The target is the bromodomain of human CREB-binding protein.

Target sequence: FKPEELRQALMPTLEALYRQDPESLPFRQPVDPQLLGIPDYFDIVKNPMDLSTIKRKLDTGQYQEPWQYVDDVWLMFNNAWLYNRKTSRVYKFCSKLAEVFEQEIDPV

Starting antibody Fv, with heavy (H:) and light (L:) chains each numbered sequentially: VH: QVQLVQSGAEVKKPGASVKVSCKAFGYIFRYSPSHWVRQAPGQGLEWVGWIDLYNGNTRYAQKFQGRVTMTRDTSISTAYMELSRLRSDDTAVYYCARLVFIGRGKRKIYWGQGTMVTVSS VL: DIQMTQSPSSVSASVGDRVTIACQASQSIRFILNWYQQRPGKAPQLLIYKADDLQSGVPSRFSGSGSGTDFTLTINSLQPEDFATYYCQQVSRSPYTFGGGTKLEIK

Co-folded model of the target and the binder:
Amino acid sequence: FKPEELRQALMPTLEALYRQDPESLPFRQPVDPQLLGIPDYFDIVKNPMDLSTIKRKLDTGQYQEPWQYVDDVWLMFNNAWLYNRKTSRVYKFCSKLAEVFEQEIDPV
Amino acid sequence: QVQLVQSGAEVKKPGASVKVSCKAFGYIFRYSPSHWVRQAPGQGLEWVGWIDLYNGNTRYAQKFQGRVTMTRDTSISTAYMELSRLRSDDTAVYYCARLVFIGRGKRKIYWGQGTMVTVSS
Amino acid sequence: DIQMTQSPSSVSASVGDRVTIACQASQSIRFILNWYQQRPGKAPQLLIYKADDLQSGVPSRFSGSGSGTDFTLTINSLQPEDFATYYCQQVSRSPYTFGGGTKLEIK
């Protein structure tokens, strides 16, 4: 796969996540544990991921195959489901984004 | 299905080193750290450390710092734990374990069969 | 390091009984606690993660509760296959320490 072909095929799926308001807001930048007052975050989440990092990787050709992109999106979701309680806003927002992503990725 | 297969039992003298391998079959999720846990005969579980198979980062329990080294070979889906300057109280079964996400926030932990390391003079 | 104190160290019970196992952390781990079952000669198996989330394939007679420092594993209506050793583990802060274990024996 060529980087521009991957970008053209996959970017619409990422944009669909960005358009979710308020659900995408906690995911638009890397988690900053000091700023958010969650000092245990990196002991629990070993491989952080967020929408801006995925976008940069897609824009700069860091994915060679579509499944690598899908793995990073699911990593972002699984990190949020791991760290947060089921009742939290971030957990519920994550579940909404995952629903949107599954709908968008099927035709690709 | 994922299966973790560890190297065979080892008998070592005090002061020697041992290197235990843990090879994964059936699935490779690149963000799944390999954990190592040991259990002395008749005793409880003790966490040794983990290695991130994607980037090679490690974290060790302080008790093992300076004696344990975890490495990996991603081309053969294998994690390694080497323990040096062995003592008789290092006699234990050593397990590798990997956390695998199986969808929608659900996870599974796969364990190797264990490797008995016996340290005796 | 976070110390995990598990009680009791052993319990004798009959099939059909209800058993409760306690686990106490030396400082808050919020809800970041796993429970494991280990049969003799076997690797541990995950039962519960995040204090109360049941692992896929684990019977509903197992349940977990607690947050902060105090946690409980409950087994309702014991079955013959439940006689094993149970461990809690905090996974909030490295090193990821285990409790001392609870051996559940048939009466």

Every structure and every effect on binding described here comes from computation, not from measurement.

## Mutant 1: L:K50I

Q: What happens when L:K50I puts a branched hydrophobic side chain into CDR-L2?

A: The change is predicted to leave binding about the same, so the starting design remains the current lead. L:Lys50 hydrogen-bonds to the target's backbone at Trp81 and Asn84 and rests against Leu82, whereas isoleucine only grazes Arg85. Meanwhile, H:Arg107 picks up a hydrogen bond to the Trp81 backbone, which may offset the loss.

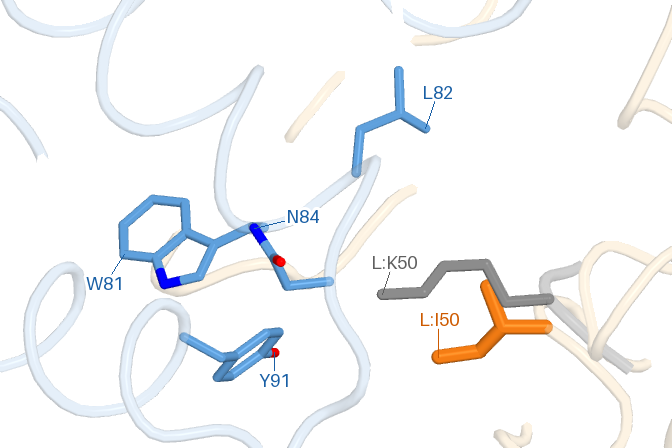
L:K50I, with the old side chain in gray, the new one in orange, and target residues Trp81, Leu82, Asn84 and Tyr91 in blue. Only one of the repeated predictions is pictured each time, with dashes for its possible hydrogen bonds; the discussion ignores those that don't recur across predictions.

## Mutant 2: H:R104P

Q: How does CDR-H3 respond to the proline of H:R104P?

A: Proline is predicted to weaken binding, and arginine stays. H:Arg104 forms a salt bridge with the target's Glu102, which proline trades for packing against Trp74, Trp81 and Glu102. Farther away, H:Arg30 loses its salt bridge to the target's Asp72. The new packing seems too little to pay for fitting a rigid ring into this loop.

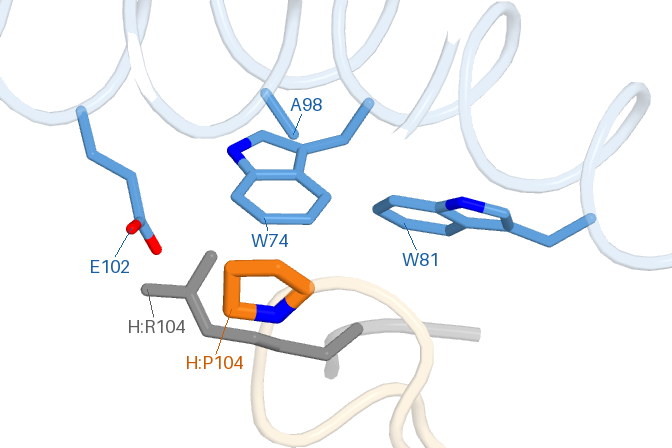
H:R104P beside the target's Trp74, Trp81, Ala98 and Glu102.

## Mutant 3: L:K50W

Q: What does a large aromatic ring, L:K50W, do in CDR-L2?

A: It is predicted to weaken binding and is set aside. Lysine's hydrogen bonds to the target's Trp81 and Asn84 give way to bonds with the Leu82 backbone and Arg85, and L:Phe31 loses its contact with Asn84. Since isoleucine is tolerated here, tryptophan's bulk is a likelier cause than the missing charge.

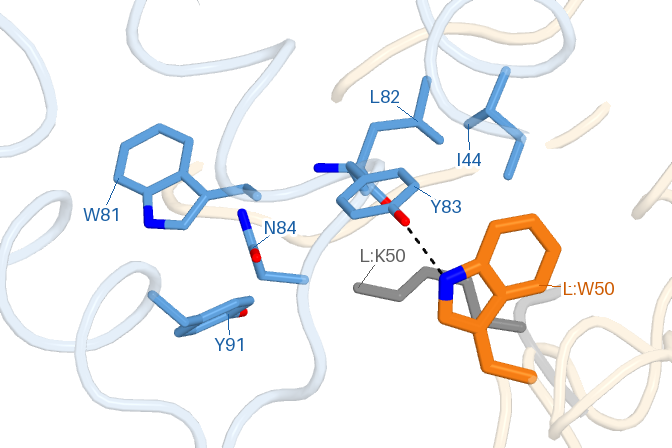
L:K50W with target residues Ile44, Trp81, Leu82, Tyr83, Asn84 and Tyr91.

## Mutant 4: H:P33D

Q: H:P33D replaces a CDR-H1 proline with aspartate. What follows?

A: The change is predicted to strengthen binding, and this mutant becomes the current lead. Both residues only brush the target's Lys46, so direct contacts do not explain the gain. A negative charge near that lysine may help, as may a freer backbone. In CDR-H3, H:Arg104 exchanges its salt bridge with the target's Glu102 for a hydrogen bond to Ser95 and a backbone hydrogen bond to Asn78, while H:Arg107 ends up near the similarly charged Lys46.

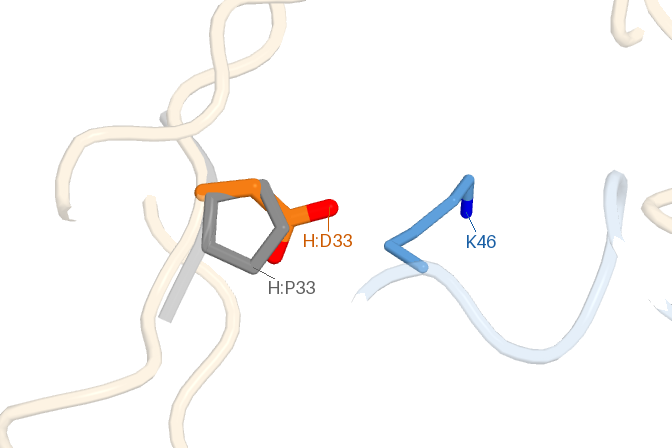
H:P33D and the target's Lys46.

## Mutant 5: L:S94A

Q: Does removing a CDR-L3 hydroxyl with L:S94A matter?

A: Predicted binding hardly moves, and serine is retained. Serine and alanine alike make only glancing contact with the target's Asp43, suggesting that the hydroxyl contributes little. L:Tyr96 loses a hydrogen bond to the target's Lys46 at no evident cost.

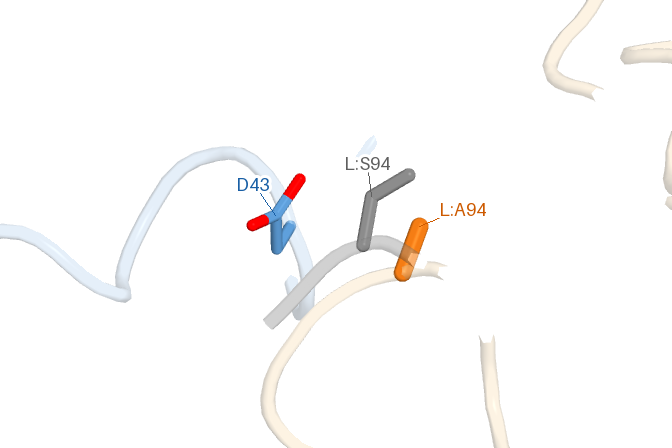
L:S94A near the target's Asp43.

## Mutant 6: H:W50Y

Q: What comes of swapping one aromatic for another in CDR-H2, with H:W50Y?

A: Binding is predicted to hold steady, so the current lead keeps its tryptophan. Either ring lies against the target's Lys46. Lysine has a long hydrocarbon stem that suits a flat aromatic face, and tyrosine appears to supply that about as well as tryptophan.

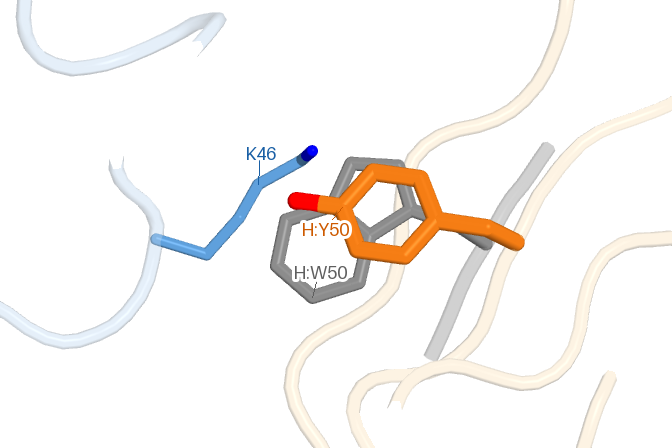
H:W50Y alongside the target's Lys46.

## Mutant 7: H:R104P

Q: How does H:R104P fare with H:Asp33 in place?

A: Here too it is predicted to weaken binding, and it is dropped. In the current lead, H:Arg104 leans on the target's Trp81 and hydrogen-bonds to Ser95 and, through its backbone, to Asn78. Proline packs against Trp74 and Trp81 but makes neither bond. Neighbouring H:Gly105 also lets go of Asn78, and H:Arg59 loses its salt bridge to the target's Asp43, hinting that proline disturbs more than its own site.

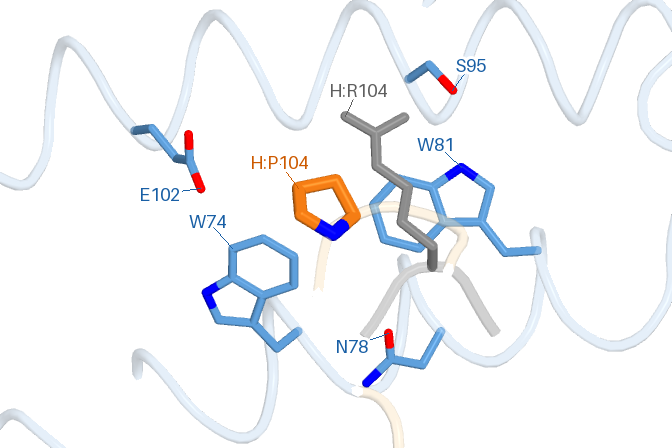
H:R104P among target residues Trp74, Asn78, Trp81, Ser95 and Glu102.

## Mutant 8: H:R104I

Q: What about isoleucine at the same position, H:R104I?

A: The mutant is predicted to bind about as well as the current lead, which stays in place. Arginine's hydrogen bonds disappear, as does the bond from H:Gly105 to the target's Asn78. In return, isoleucine packs broadly across the target's Trp81, Ser95, Ala98, Glu99 and Glu102. That packing plausibly compensates, so a positive charge does not look essential here. Proline's trouble may lie in its narrower contact and constrained backbone.

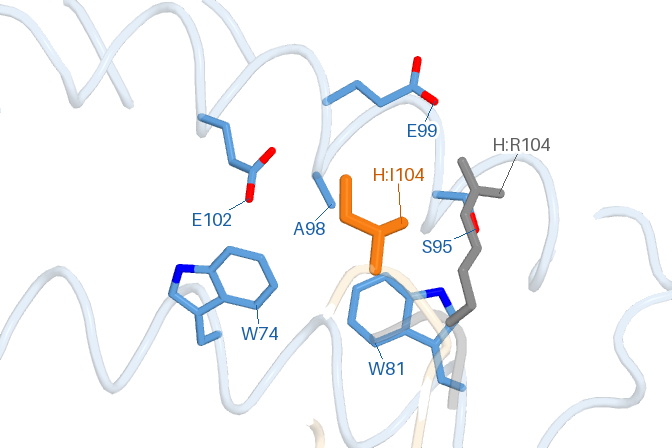
H:R104I, with the old binder laid onto the new pose, beside the target's Trp74, Trp81, Ser95, Ala98, Glu99 and Glu102.

## Mutant 9: H:G103Y

Q: H:G103Y turns a CDR-H3 glycine into tyrosine. What is the effect?

A: Tyrosine is predicted to weaken binding and is not kept. Glycine lightly touches the target's Asn78, while tyrosine finds no lasting partner. Next door, H:Arg104 loses its backbone hydrogen bond to Asn78, and L:Phe31 comes away from the target's Asn84. The ring may unsettle the fit while offering no contact of its own.

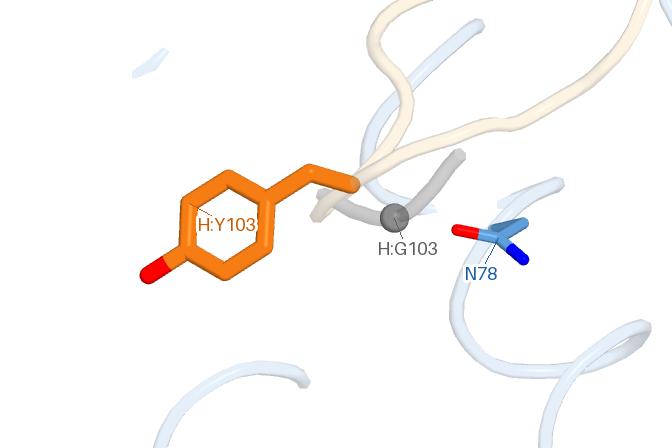
H:G103Y and the target's Asn78.

## Mutant 10: H:D52S

Q: What happens when H:D52S removes a negative charge from CDR-H2?

A: This is predicted to strengthen binding slightly, and it joins H:P33D in the current lead. Aspartate hydrogen-bonds to the target's Asn47, which serine scarcely reaches, so the contacts do not account for the gain. One possibility is that a small neutral residue is easier to accommodate than a carboxylate, which is costly to pull out of water.

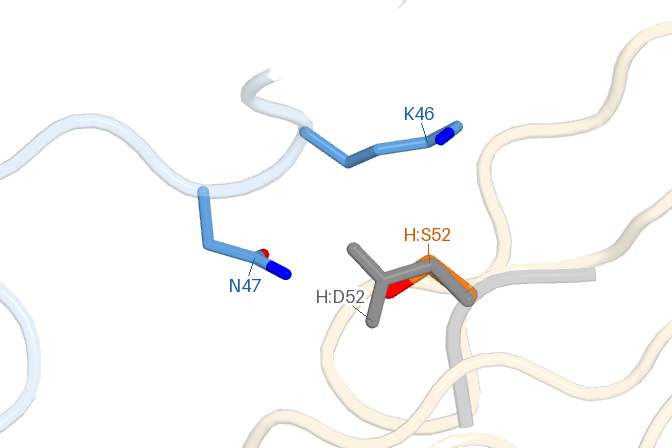
H:D52S with target residues Lys46 and Asn47.

## Mutant 11: L:S94A

Q: What does L:S94A do now that H:Ser52 is present?

A: Once again, predicted binding is essentially unchanged, and serine stays. Where serine only skims the target's Asp43, alanine now makes a backbone hydrogen bond to it. That gain may be balanced in CDR-H1, where H:Arg30 and H:Tyr31 lose packing against the target's Gln68 and Asp72, respectively.

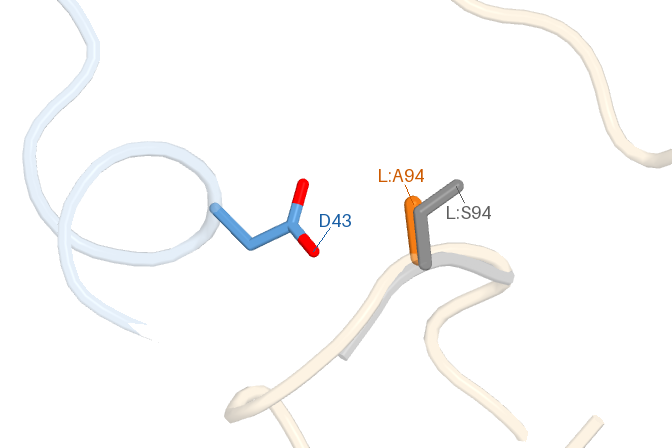
L:S94A beside the target's Asp43.

## Mutant 12: H:R107Y

Q: How does trading charge for an aromatic ring, H:R107Y, play out in CDR-H3?

A: It is predicted to make little difference to binding and is not carried forward. H:Arg107 sits near the target's Lys46, positive against positive, and tyrosine removes that pairing while packing against Leu82. However, H:Lys106 now approaches the target's Lys86, another like charge. H:Arg104 also gives up contacts with the target's Asn78 and Trp81 while gaining a salt bridge to Glu99. The gains and losses appear to cancel.

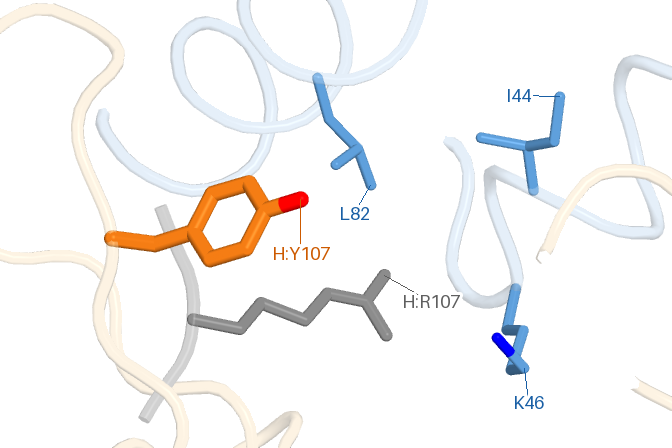
H:R107Y with the target's Ile44, Lys46 and Leu82.

## Mutant 13: H:R104P

Q: What is the result of H:R104P alongside both H:Asp33 and H:Ser52?

A: This time it is predicted to weaken binding sharply, so arginine remains. Proline again settles against the target's Trp74 and Trp81, and the backbone hydrogen bonds from H:Arg104 and H:Gly105 to Asn78 are lost. Isoleucine withstands similar losses in an earlier background, so those bonds are probably not the whole story. A penalty that recurs across backgrounds points to proline's own shape and rigidity.

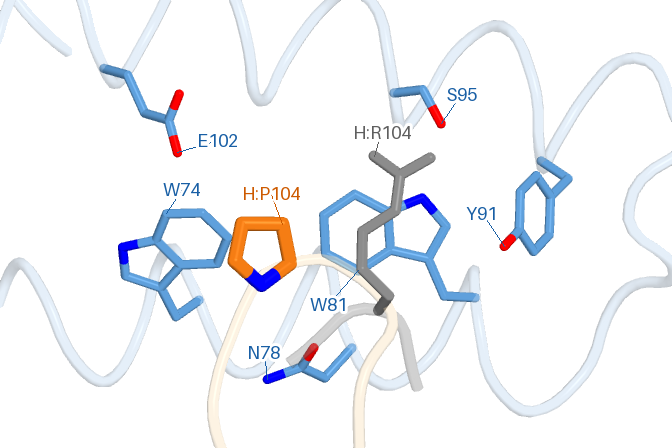
H:R104P with target residues Trp74, Asn78, Trp81, Tyr91, Ser95 and Glu102.

## Mutant 14: L:S92V

Q: L:S92V makes a small polar residue in CDR-L3 hydrophobic. How does binding respond?

A: Valine is predicted to weaken binding greatly and is discarded. Serine sits lightly by the target's Asp40, Asp43 and Ile44. Valine presses against Asp40 and Ile44, but its neighbour L:Arg93 loses its packing against both aspartates. A branched, greasy group may suit this acidic patch poorly and displace a better-matched arginine.

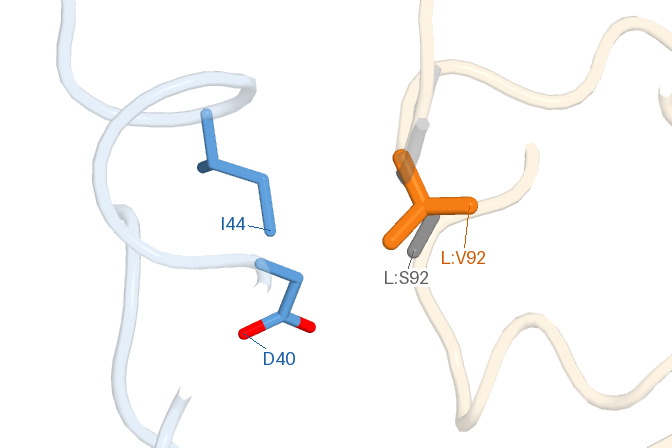
L:S92V next to the target's Asp40 and Ile44.

## Mutant 15: L:I32M

Q: What does a longer, unbranched side chain, L:I32M, do in CDR-L1?

A: Methionine is predicted to strengthen binding a little, and the current lead takes it on. Both residues pack against the target's Ile44, so no new contact explains the difference. The more flexible methionine may simply fit that hydrophobic surface more comfortably.

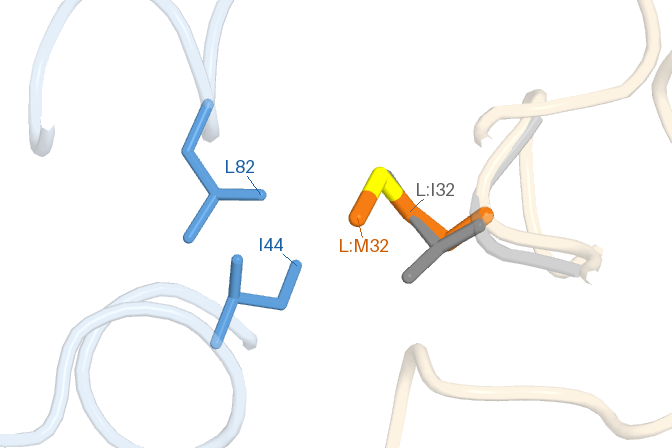
L:I32M with target residues Ile44 and Leu82.

## Mutant 16: H:G103L

Q: How does CDR-H3 take to leucine in place of glycine, H:G103L?

A: Binding is predicted to stay about level, and glycine is kept. Glycine grazes the target's Asn78 and Trp81, while leucine has no stable contact. H:Arg104 loses its hydrogen bonds to the target's Asn78 and Ser95 but gains a salt bridge to Glu102, and H:Arg107 gains packing against Leu82. These compensations may be why leucine is tolerated where tyrosine is not.

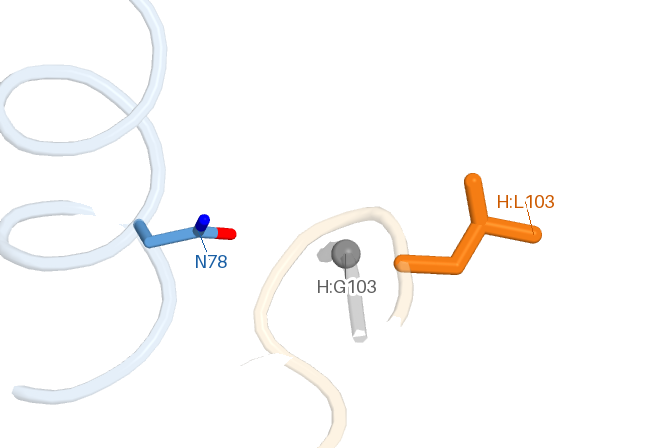
H:G103L near the target's Asn78.

## The overall lead

The best design carries H:P33D, H:D52S and L:I32M. Together they are predicted to strengthen binding greatly over the starting antibody, and the interface is modelled with confidence.

Final sequence: VH: QVQLVQSGAEVKKPGASVKVSCKAFGYIFRYSDSHWVRQAPGQGLEWVGWISLYNGNTRYAQKFQGRVTMTRDTSISTAYMELSRLRSDDTAVYYCARLVFIGRGKRKIYWGQGTMVTVSS VL: DIQMTQSPSSVSASVGDRVTIACQASQSIRFMLNWYQQRPGKAPQLLIYKADDLQSGVPSRFSGSGSGTDFTLTINSLQPEDFATYYCQQVSRSPYTFGGGTKLEIK

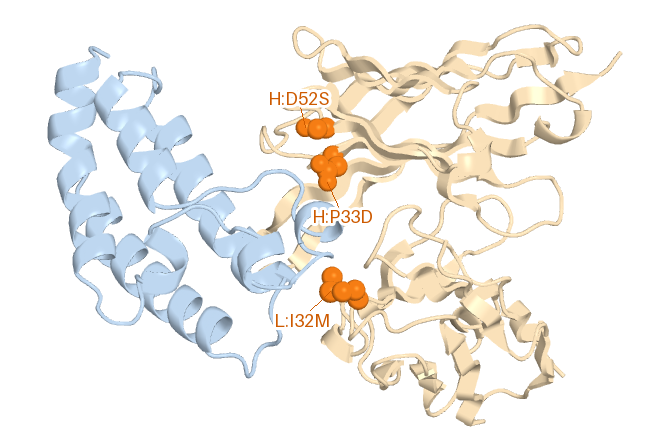
The whole final complex, with the target in pale blue, the binder in pale orange and the side chains that differ from the start as orange spheres.

## What this target wants

The predictions favor a binder that pairs the target's charges and lays aromatic rings between them. H:Arg30 meets the target's Asp72, H:Arg59 and L:Arg93 meet Asp43, L:Arg30 meets Asp40, and L:Asp53 meets Lys86. Among the rings, H:Phe29 and H:Tyr31 cover the target's Leu75, H:Phe101 covers Asn78 and Leu82, L:Phe31 covers Asn84 and Arg85, and H:Trp50 and L:Tyr96 lie against Lys46. Of these positions, only H:Trp50 is varied, with tyrosine serving about equally, so the other roles rest on the modelled structure alone.

The favored changes are subtle, and none adds a direct contact of its own: an acidic H:Asp33 near the target's Lys46, a small neutral H:Ser52 by Asn47, and a flexible hydrophobic L:Met32 on Ile44. Near the target's Trp81, position H:104 accepts either a hydrogen-bonding arginine or a broadly packing isoleucine, and L:50 accepts lysine or isoleucine.

The predictions argue against proline at H:104, tyrosine at H:103, tryptophan at L:50 and valine at L:92, where a small polar serine appears better suited to the target's acidic patch.